# Fitting a Nanobody to a Site Both Greasy and Charged

How does a small binding surface satisfy two opposite demands at once? The site considered here offers oily side chains such as leucine and valine, which favor greasy partners. Close beside them sit lysines and arginines, whose positive charges favor negative or polar ones. A helix supplies part of the surface and neighboring strands supply another. A side chain that suits one patch may be useless, or worse, a few ångströms away.

The target is a DUF3168 domain-containing protein from Bacillaceae. The binder is a nanobody, a single antibody domain that usually meets its target through three loops, CDR1, CDR2 and CDR3. Structures and outcomes alike are computed, not measured: each verdict comes from how good the interface looks in a predicted structure.

Target sequence: MMNLLKYLFTLLSQAQKPVYFEQAPEKDSITLAPPKFPYIVFKLPDSLNVENDRQDYSLIIDIWDNRTDTTALENLTSQVDKLLYRLRVTDMNQFLMFERENRLMIPDEDTSIKRRQLQYTVKQYER

Starting nanobody: QVQLQESGGGLVQPGGSLRLSCAASGTDFSDDPIGWYRQAPGKERELVASIMHGGALAYAESVEGRFTISRDNVKNTLYLQMNSLKPEDTAMYYCRDTDSNSWGQGTQVTVSS

In silico complex, binder last:
């Protein structure tokens, strides 16, 4: 779990946008201002033991923006997906495989807010 | 400030091999996440391979088994050994240090018959 969080922060930071775990804060811890759009929030809401040495994590990634023209948001969503799409990660204790499940547009009650969601299964194998 | 210099690109026939180098200066990058990215004309930059915290290796599926990333901490140099090259591997290859958000200038790899 902790190594997976570190890997996700490292990987998602490649998009060069603010990255947060679980929820965006009122103030970014570095800039001390509200998070700048666009930004990325990722979640690991659950896991499932599938086999003796395999556990599957659900990975949810939301990408938030406030621009009327969503072209840049769509491009950023594709960038993030390319970072994780069918990615393989190996460390001393585990092997991880990323599999994309869905890509969604989720309407917000505030119509000025735009949201795209990527959903992955992260298959973790013990080594 | 971290400075990164790529080298080792060139023209090679399909099935050939190249070894890219990325020399780093201006920091101790021995624990930094560092990796290779590529950008083909008209395409977005994509992750090829990365060494992450604790030495974990990440590879894009498209290069797994053909490319090998490694790091020499004494020489402060990152390597990418590219075997069984395909025309689809044609791109500008960049080295990046994630913690400093530093990029190199890139080295061109062209795989053409």
């Amino acid at each position: 779990m902790m190594n997976l969080l570190k890997y996700l922060f490292t990987l998602l930071s490649q998009a060069q946008k603010p990255v947060y775990f679980e929820q965006a804060p009122e103030k970014d811890s570095i800039t001390l201002a509200p998070p700048k759009f666009p930004y990325i929030v990722f979640k690991l809401p659950d896991s499932l033991n599938v086999e003796n040495d395999r556990q599957d994590y659900s990975l949810i990634i939301d990408i938030w923006d406030n621009r009327t023209d969503t072209t840049a948001l769509e491009n950023l969503t594709s960038q993030v997906d390319k970072l994780l799409y069918r990615l393989r990660v190996t460390d001393m204790n585990q092997f991880l495989m990323f599999e994309r499940e869905n890509r969604l547009m989720i309407p917000d009650e505030d119509t000025s807010i735009k949201r795209r969601q990527l959903q992955y299964t992260v298959k973790q194998y013990e080594r | 400030q971290v400075q990164l210099q790529e080298s080792g690109g060139g023209l090679v026939q399909p099935g050939g091999s190249l070894r890219l180098s990325c020399a780093a200066s201006g920091t101790d990058f021995s624990d930094d996440p560092i990796g290779w990215y590529r950008q083909a004309p008209g395409k977005e930059r994509e992750l090829v391979a990365s060494i992450m915290h604790g030495g974990a290796l990440a590879y894009a599926e498209s290069v797994e088994g053909r490319f090998t990333i490694s790091r020499d901490n004494v020489k402060n140099t990152l390597y990418l050994q590219m075997n069984s090259l395909k025309p689809e591997d044609t791109a500008m290859y960049y080295c990046r240090d994630t913690d400093s958000n530093s990029w190199g200038q890139g080295t061109q790899v062209t795989v053409s018959s």

Residues are numbered sequentially along each chain. On the target, Y7, T10, L11 and Q14 lie in a helix, and R88, V89 and T90 lie in a strand. The starting nanobody is the first baseline, and its prediction settles on no reliable placement against the target. Its contacts therefore cannot be read.

## CDR2, position 57

What happens if a leucine in CDR2 gives up a little of its bulk? The first mutant is L57V.

Result: the modelled interface deteriorates, and the baseline keeps L57. Valine is greasy like leucine but smaller, so lost bulk may matter. With neither version placed reliably, no contact can confirm that.

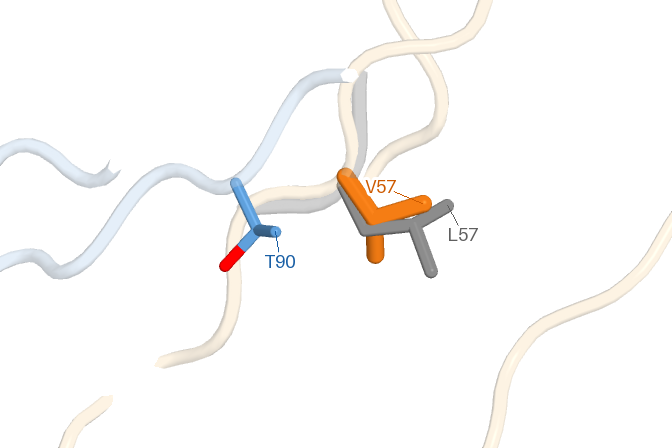
Close-up of L57V with target residue T90; the old side chain is gray, the new one orange and the target's residues blue. The close-ups each come from a single predicted structure, whose polar contacts are dashed; the text counts only contacts that most of the models share.

## CDR1, position 33

Proline is compact and rigid. What does a large aromatic ring do in its place in CDR1? The mutant is P33F.

Result: the modelled interface improves, and P33F joins the baseline. The prediction now has a dependable pose, in which the binder's F33 packs against T10 and Q14 on the target helix. The proline had no readable contacts to compare. A plausible reading is that the broad ring provides a surface that proline lacks.

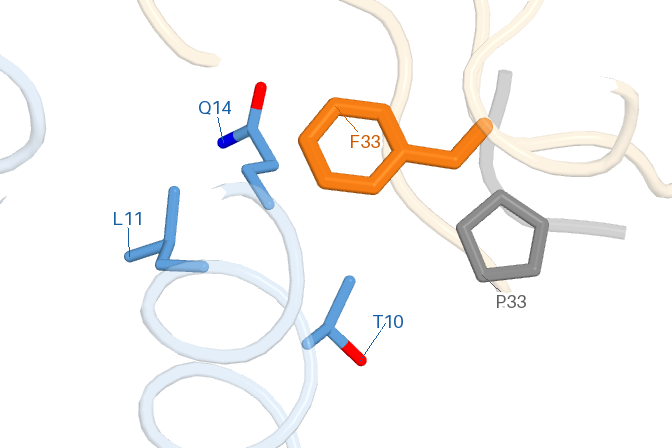
Close-up of P33F with target residues T10, L11 and Q14.

## CDR2 against helix and strand

With a pose in hand, CDR2 can be examined residue by residue. What if two neighbors change together, one losing its only side-chain carbon and the other swapping one greasy shape for another? The mutant is A56G+L57I.

Result: predicted affinity decreases sharply, so both substitutions are dropped. In the baseline, the binder's A56 packs on the target's Y7, while L57 makes a backbone-to-backbone hydrogen bond with T90. The mutant has no trustworthy pose in which to look for either contact. Because the substitutions arrive together, this trial cannot say which one does the harm.

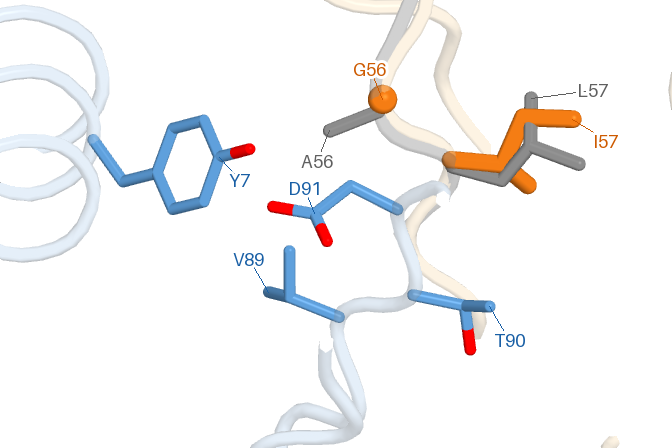
Close-up of A56G+L57I, laid onto the earlier design's pose, with target residues Y7, V89, T90 and D91.

Can position 52, also in CDR2, carry a positive charge? The mutant is M52K.

Result: it comes out far behind in the prediction, and M52 stays. That methionine rests against Y7, T10, L11 and V89, a largely greasy set spanning helix and strand. Lysine is long enough to reach, but it brings a charge to oily surroundings, which is the likely difficulty. The predicted pose is lost.

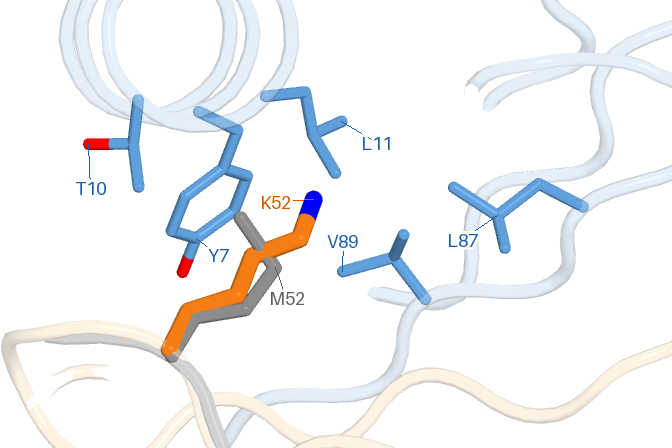
Close-up of M52K, laid onto the earlier design's pose, with target residues Y7, T10, L11, L87 and V89.

## CDR3, position 96

Now a charged residue in CDR3: what if its arginine becomes an aromatic tyrosine? The mutant is R96Y.

Result: the prediction is essentially unchanged, and the baseline stays as it is. R96 hydrogen-bonds to the target's Q14, whereas Y96 has no lasting contact with the target. Elsewhere, M52 no longer packs on V89, and E61 loses its backbone-to-backbone hydrogen bond with R86. Losing three contacts might be expected to cost more, and the contact record does not explain why it doesn't. At the least, the R96 bond seems to contribute little.

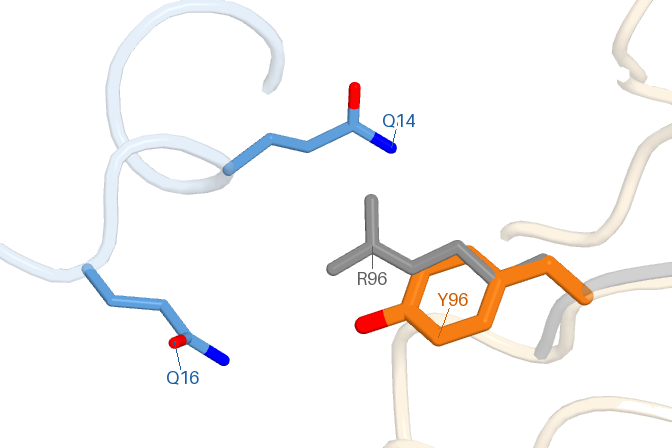
Close-up of R96Y with target residues Q14 and Q16.

## CDR2 again, positions 52, 56 and 57

What if two greasy CDR2 residues both become isoleucine? The mutant is M52I+L57I.

Result: the modelled interface deteriorates greatly, and neither substitution is kept. At stake are M52's packing on Y7, T10, L11 and V89, and L57's backbone bond with T90. Isoleucine preserves the greasy character at both places, so polarity is not the explanation. No reliable pose remains, and the pair cannot be untangled here.

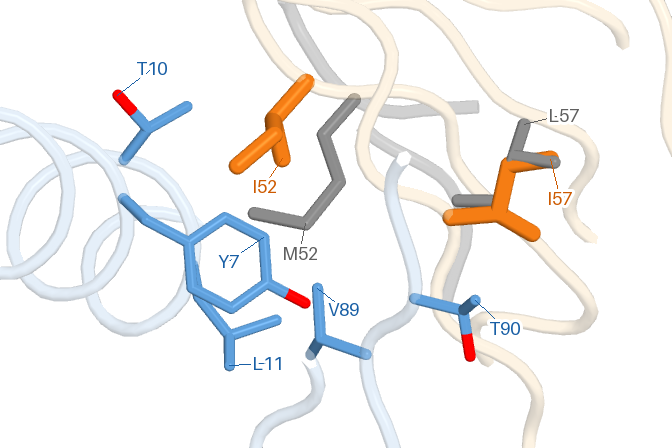
Close-up of M52I+L57I with target residues Y7, T10, L11, V89 and T90.

How much room is there around A56? The next mutant puts a large aromatic side chain there: A56Y.

Result: predicted affinity falls by a wide margin, and A56 remains. The small alanine packs on Y7 in the baseline, but the tyrosine mutant yields no dependable placement. The likeliest reason is size, since tyrosine is far bulkier than alanine.

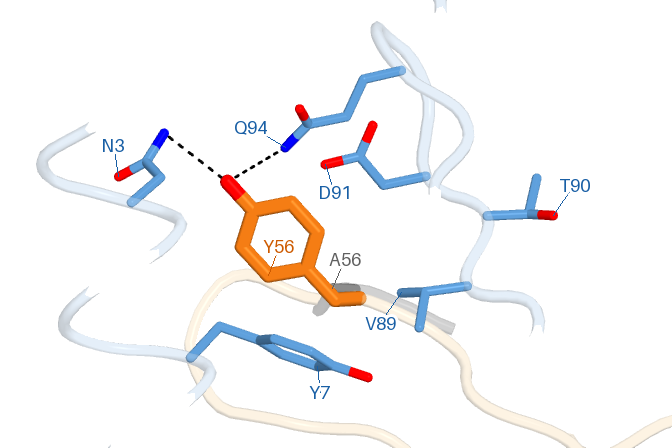
Close-up of A56Y with target residues N3, Y7, V89, T90, D91 and Q94.

What does isoleucine do at position 57 when nothing else changes? The mutant is L57I.

Result: it falls far behind in the prediction, and L57 is retained. This single substitution is therefore enough to cause a large loss, which makes it a sufficient explanation for the two earlier pairs that contained it. It does not clear their other halves. The known contact at L57 is a backbone bond with T90, which isoleucine could in principle also make. The two side chains are equally greasy and equal in size, so the contacts leave the loss unexplained.

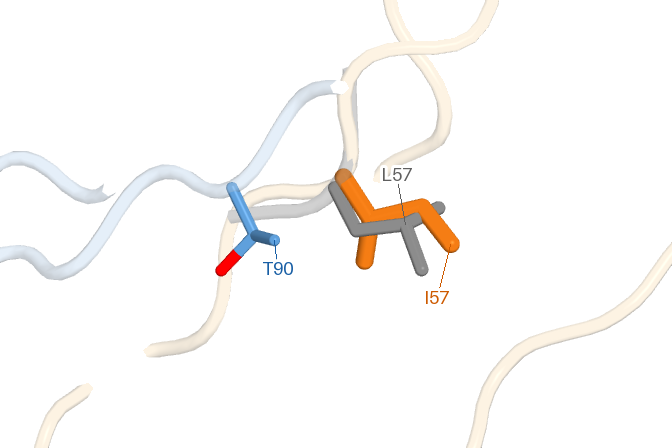
Close-up of L57I with target residue T90.

If tyrosine is too much at position 56, is a medium-sized greasy residue acceptable? The mutant is A56L.

Result: the modelled interface is much worse, and the baseline does not move. Leucine should like an oily neighbor, yet the pose that held A56 against Y7 is gone. Crowding is again the simplest inference.

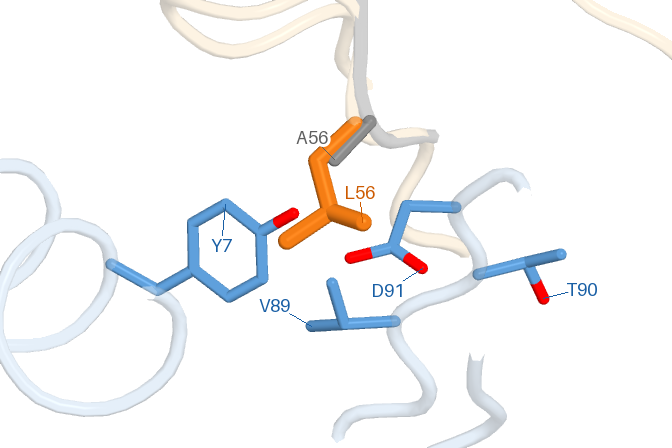
Close-up of A56L, laid onto the earlier design's pose, with target residues Y7, V89, T90 and D91.

## CDR2 and CDR3 together

What about a smaller step up from alanine, paired with a greasy residue in CDR3? The mutant is A56V+R96I.

Result: predicted affinity decreases heavily, and both substitutions are left behind. The baseline has A56 on Y7 and R96 hydrogen-bonded to Q14. Isoleucine cannot make that side-chain bond, but R96Y also lost it at no clear cost. Suspicion therefore leans toward A56V, though neither change is tested alone.

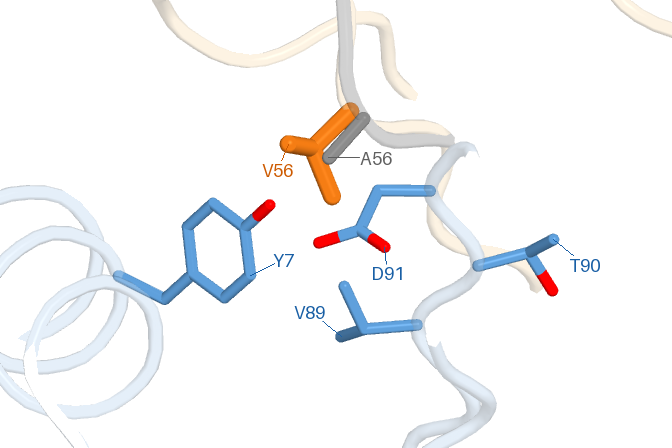
Close-up of A56V, laid onto the earlier design's pose, with target residues Y7, V89, T90 and D91.

## CDR1 against the helix

If one aromatic ring works at position 33, would a larger one work too? The mutant is F33W.

Result: it comes out far behind in the prediction, so F33 stays. Tryptophan is aromatic and greasy, but bulkier than phenylalanine. The contacts with T10 and Q14 have no reliable counterpart in the mutant, perhaps because the extra size does not fit.

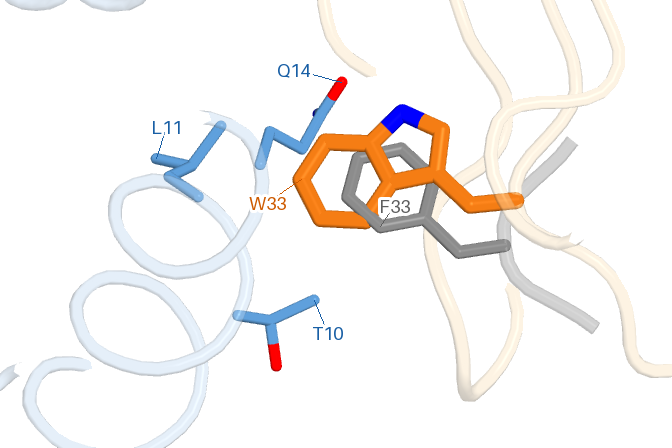
Close-up of F33W with target residues T10, L11 and Q14.

Could a polar side chain at position 33 suit the polar T10 and Q14, with leucine at position 56? The mutant is F33Q+A56L.

Result: the modelled interface deteriorates badly, and the baseline is unchanged. F33's packing on the helix and A56's packing on Y7 both lack a readable replacement. A56L alone already causes a large loss, so this trial says little about glutamine.

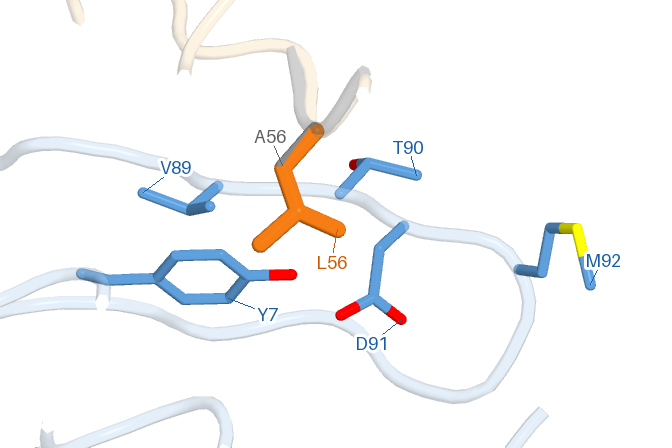
Close-up of A56L, laid onto the earlier design's pose, with target residues Y7, V89, T90, D91 and M92.

What does a negative charge do at position 33, with nothing else altered? The mutant is F33E.

Result: predicted affinity drops steeply, and the substitution is rejected. Glutamate has neither the aromatic ring nor the greasy surface that F33 lays against T10 and Q14. Losing that surface is the probable cause, as the confident pose disappears with it.

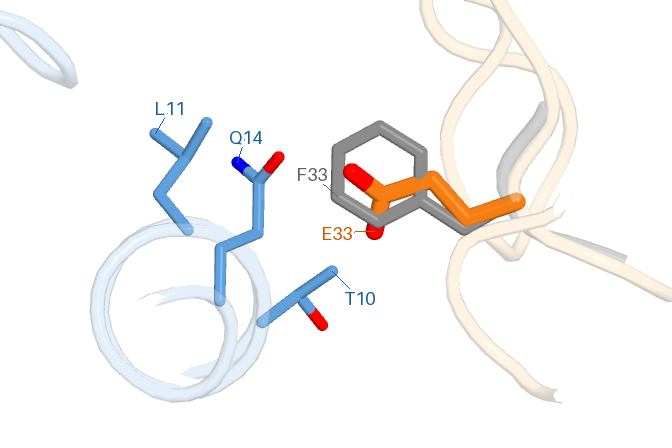
Close-up of F33E, laid onto the earlier design's pose, with target residues T10, L11 and Q14.

Is greasiness without a ring enough, if a CDR2 tyrosine also becomes glycine? The mutant is F33I+Y59G.

Result: the prediction is much poorer, and neither change is carried forward. F33 packs on T10 and Q14, and Y59 makes a backbone-to-backbone hydrogen bond with R88. Isoleucine lacks the aromatic ring, while glycine removes a whole side chain. Either could be responsible.

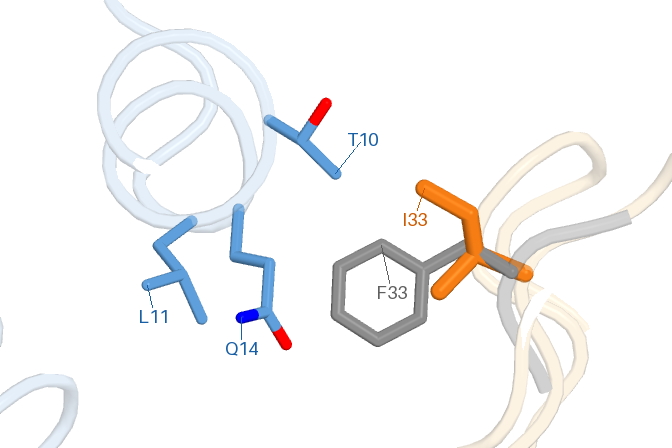
Close-up of F33I, laid onto the earlier design's pose, with target residues T10, L11 and Q14.

## CDR2 and CDR3, positions 55 and 98

What if a CDR2 glycine gains a negative charge while a CDR3 threonine shrinks to glycine? The mutant is G55D+T98G.

Result: the modelled interface improves greatly, and both substitutions enter the baseline. D55 makes only a slight contact with T90, where G55 had no lasting one. Position 98 grazes Q14 before and after. Further away, L47 now packs on L83 and N101 on Q16, while Y37 loses a hydrogen bond to Q14. The direct contacts look too modest to account for so large a gain, and the credit cannot be divided between the two substitutions.

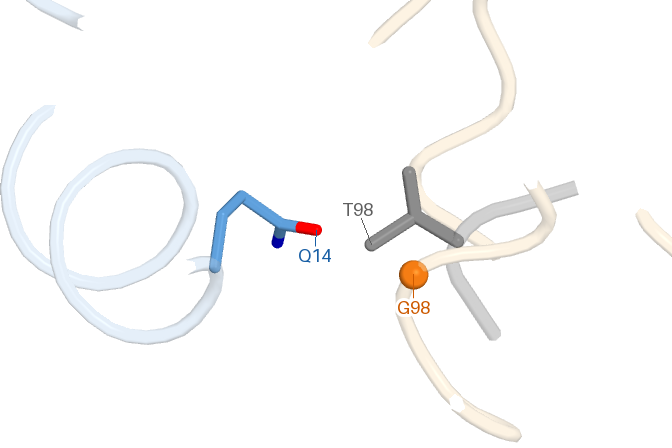
Close-up of T98G with target residue Q14.

Does the improved baseline tolerate tyrosine at position 56, with threonine back at 98? The mutant is A56Y+G98T.

Result: it lands far behind in the prediction, and A56 and G98 stay. A56 still packs on Y7 in this baseline, and the mutant again gives no dependable pose. The earlier loss from A56Y alone makes bulk at position 56 a reasonable suspect, but the part played by G98T is unknown.

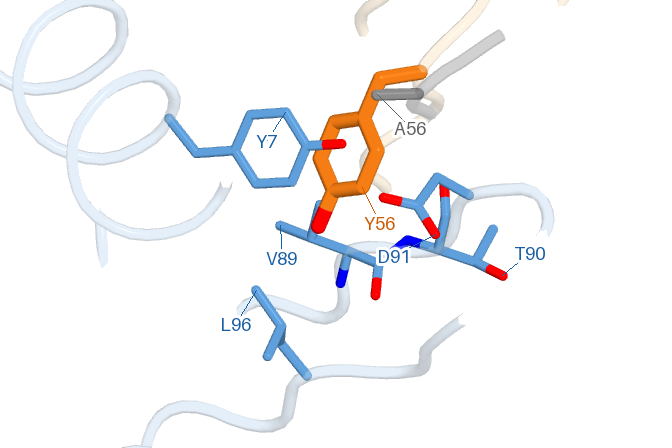
Close-up of A56Y, laid onto the earlier design's pose, with target residues Y7, V89, T90, D91 and L96.

## CDR1 and CDR2 on the helix

What if both residues facing the helix become polar? The mutant is F33N+A56T.

Result: predicted affinity decreases by a large amount, and the baseline holds. F33 now packs on T10, L11 and Q14, and A56 on Y7. Asparagine gives up the ring and its greasy surface, while threonine adds bulk and polarity beside Y7. Both are plausible causes, and the trial does not separate them.

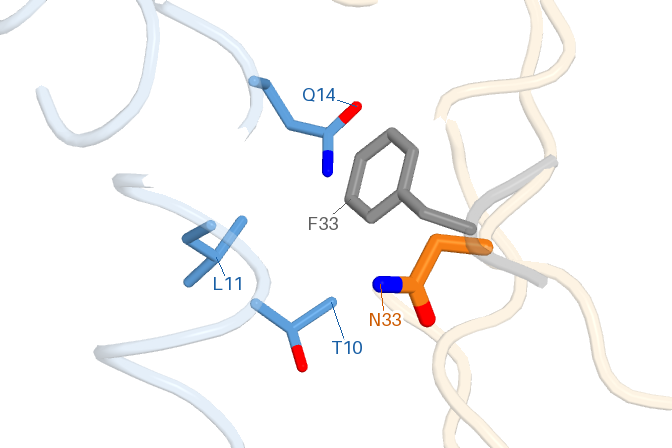
Close-up of F33N, laid onto the earlier design's pose, with target residues T10, L11 and Q14.

## CDR2, position 52

How does isoleucine fare at position 52 when L57 is left alone? The mutant is M52I.

Result: the modelled interface improves, and M52I is carried forward. M52 packs on Y7 and L11 in the current baseline; I52 packs on T10 and L11. The residue stays greasy and keeps its hold on L11, which probably helps it fit. Two CDR3 contacts vanish, the R96 hydrogen bond to Q14 and N101's packing on Q16, so the gain does not come from a longer list of contacts.

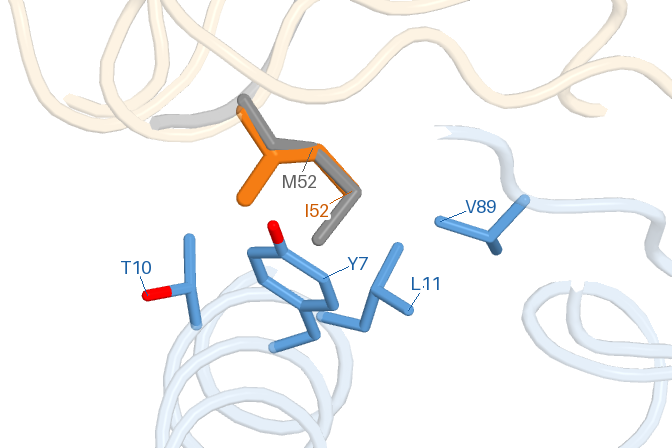
Close-up of M52I with target residues Y7, T10, L11 and V89.

This last mutant is the best design overall. It combines P33F, G55D, T98G and M52I, and its predicted interface is far better than the starting one.

Final nanobody: QVQLQESGGGLVQPGGSLRLSCAASGTDFSDDFIGWYRQAPGKERELVASIIHGDALAYAESVEGRFTISRDNVKNTLYLQMNSLKPEDTAMYYCRDGDSNSWGQGTQVTVSS

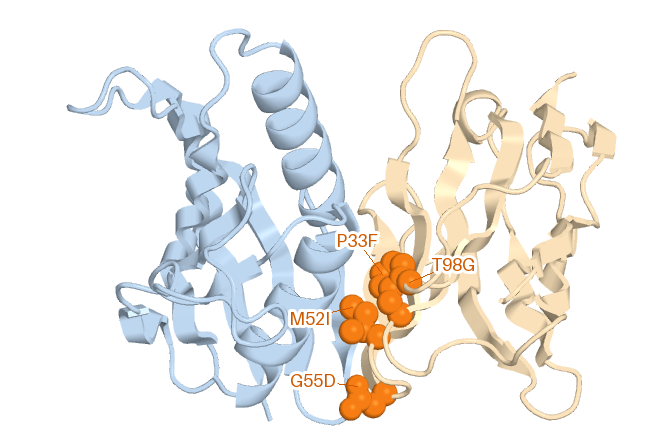
The whole final complex, with the target pale blue, the binder pale orange and the side chains that differ from the start shown as orange spheres.

## What this target wants from a binder

The predictions favor a phenylalanine at position 33, lying against T10 and Q14 on the target helix. Tryptophan and glutamate each fail there alone. Glutamine, isoleucine and asparagine fail only alongside other changes, so the case against them is weaker.

CDR2 carries much of the interface. Position 52 favors an uncharged, greasy side chain: methionine serves, isoleucine does better in the final setting, and lysine fails. Position 56 favors alanine, small enough to sit against Y7. Tyrosine and leucine each fail there alone; glycine, valine and threonine appear only in losing pairs. Position 57 favors leucine, since valine and isoleucine both do worse, although its backbone bond with T90 does not explain why.

The rest of the modelled interface answers the target's positive charges. The binder's E61 forms salt bridges with R86 and R88, E64 forms one with R88, and E44 packs on K82. H53 reaches K6 and T10, while A58 rests on L87 and V89. These residues are never varied, so their importance is inferred from contacts alone.

CDR3 seems more forgiving at position 96, where losing a hydrogen bond to Q14 changes little. The pairing of D55 with G98 is favored, but which of them matters remains open. Overall, the predictions favor greasy side chains of the right size against the helix and negative ones near the arginines. They warn against bulk at position 56 and charge at positions 33 and 52. Whether any of these designs truly binds is still unknown.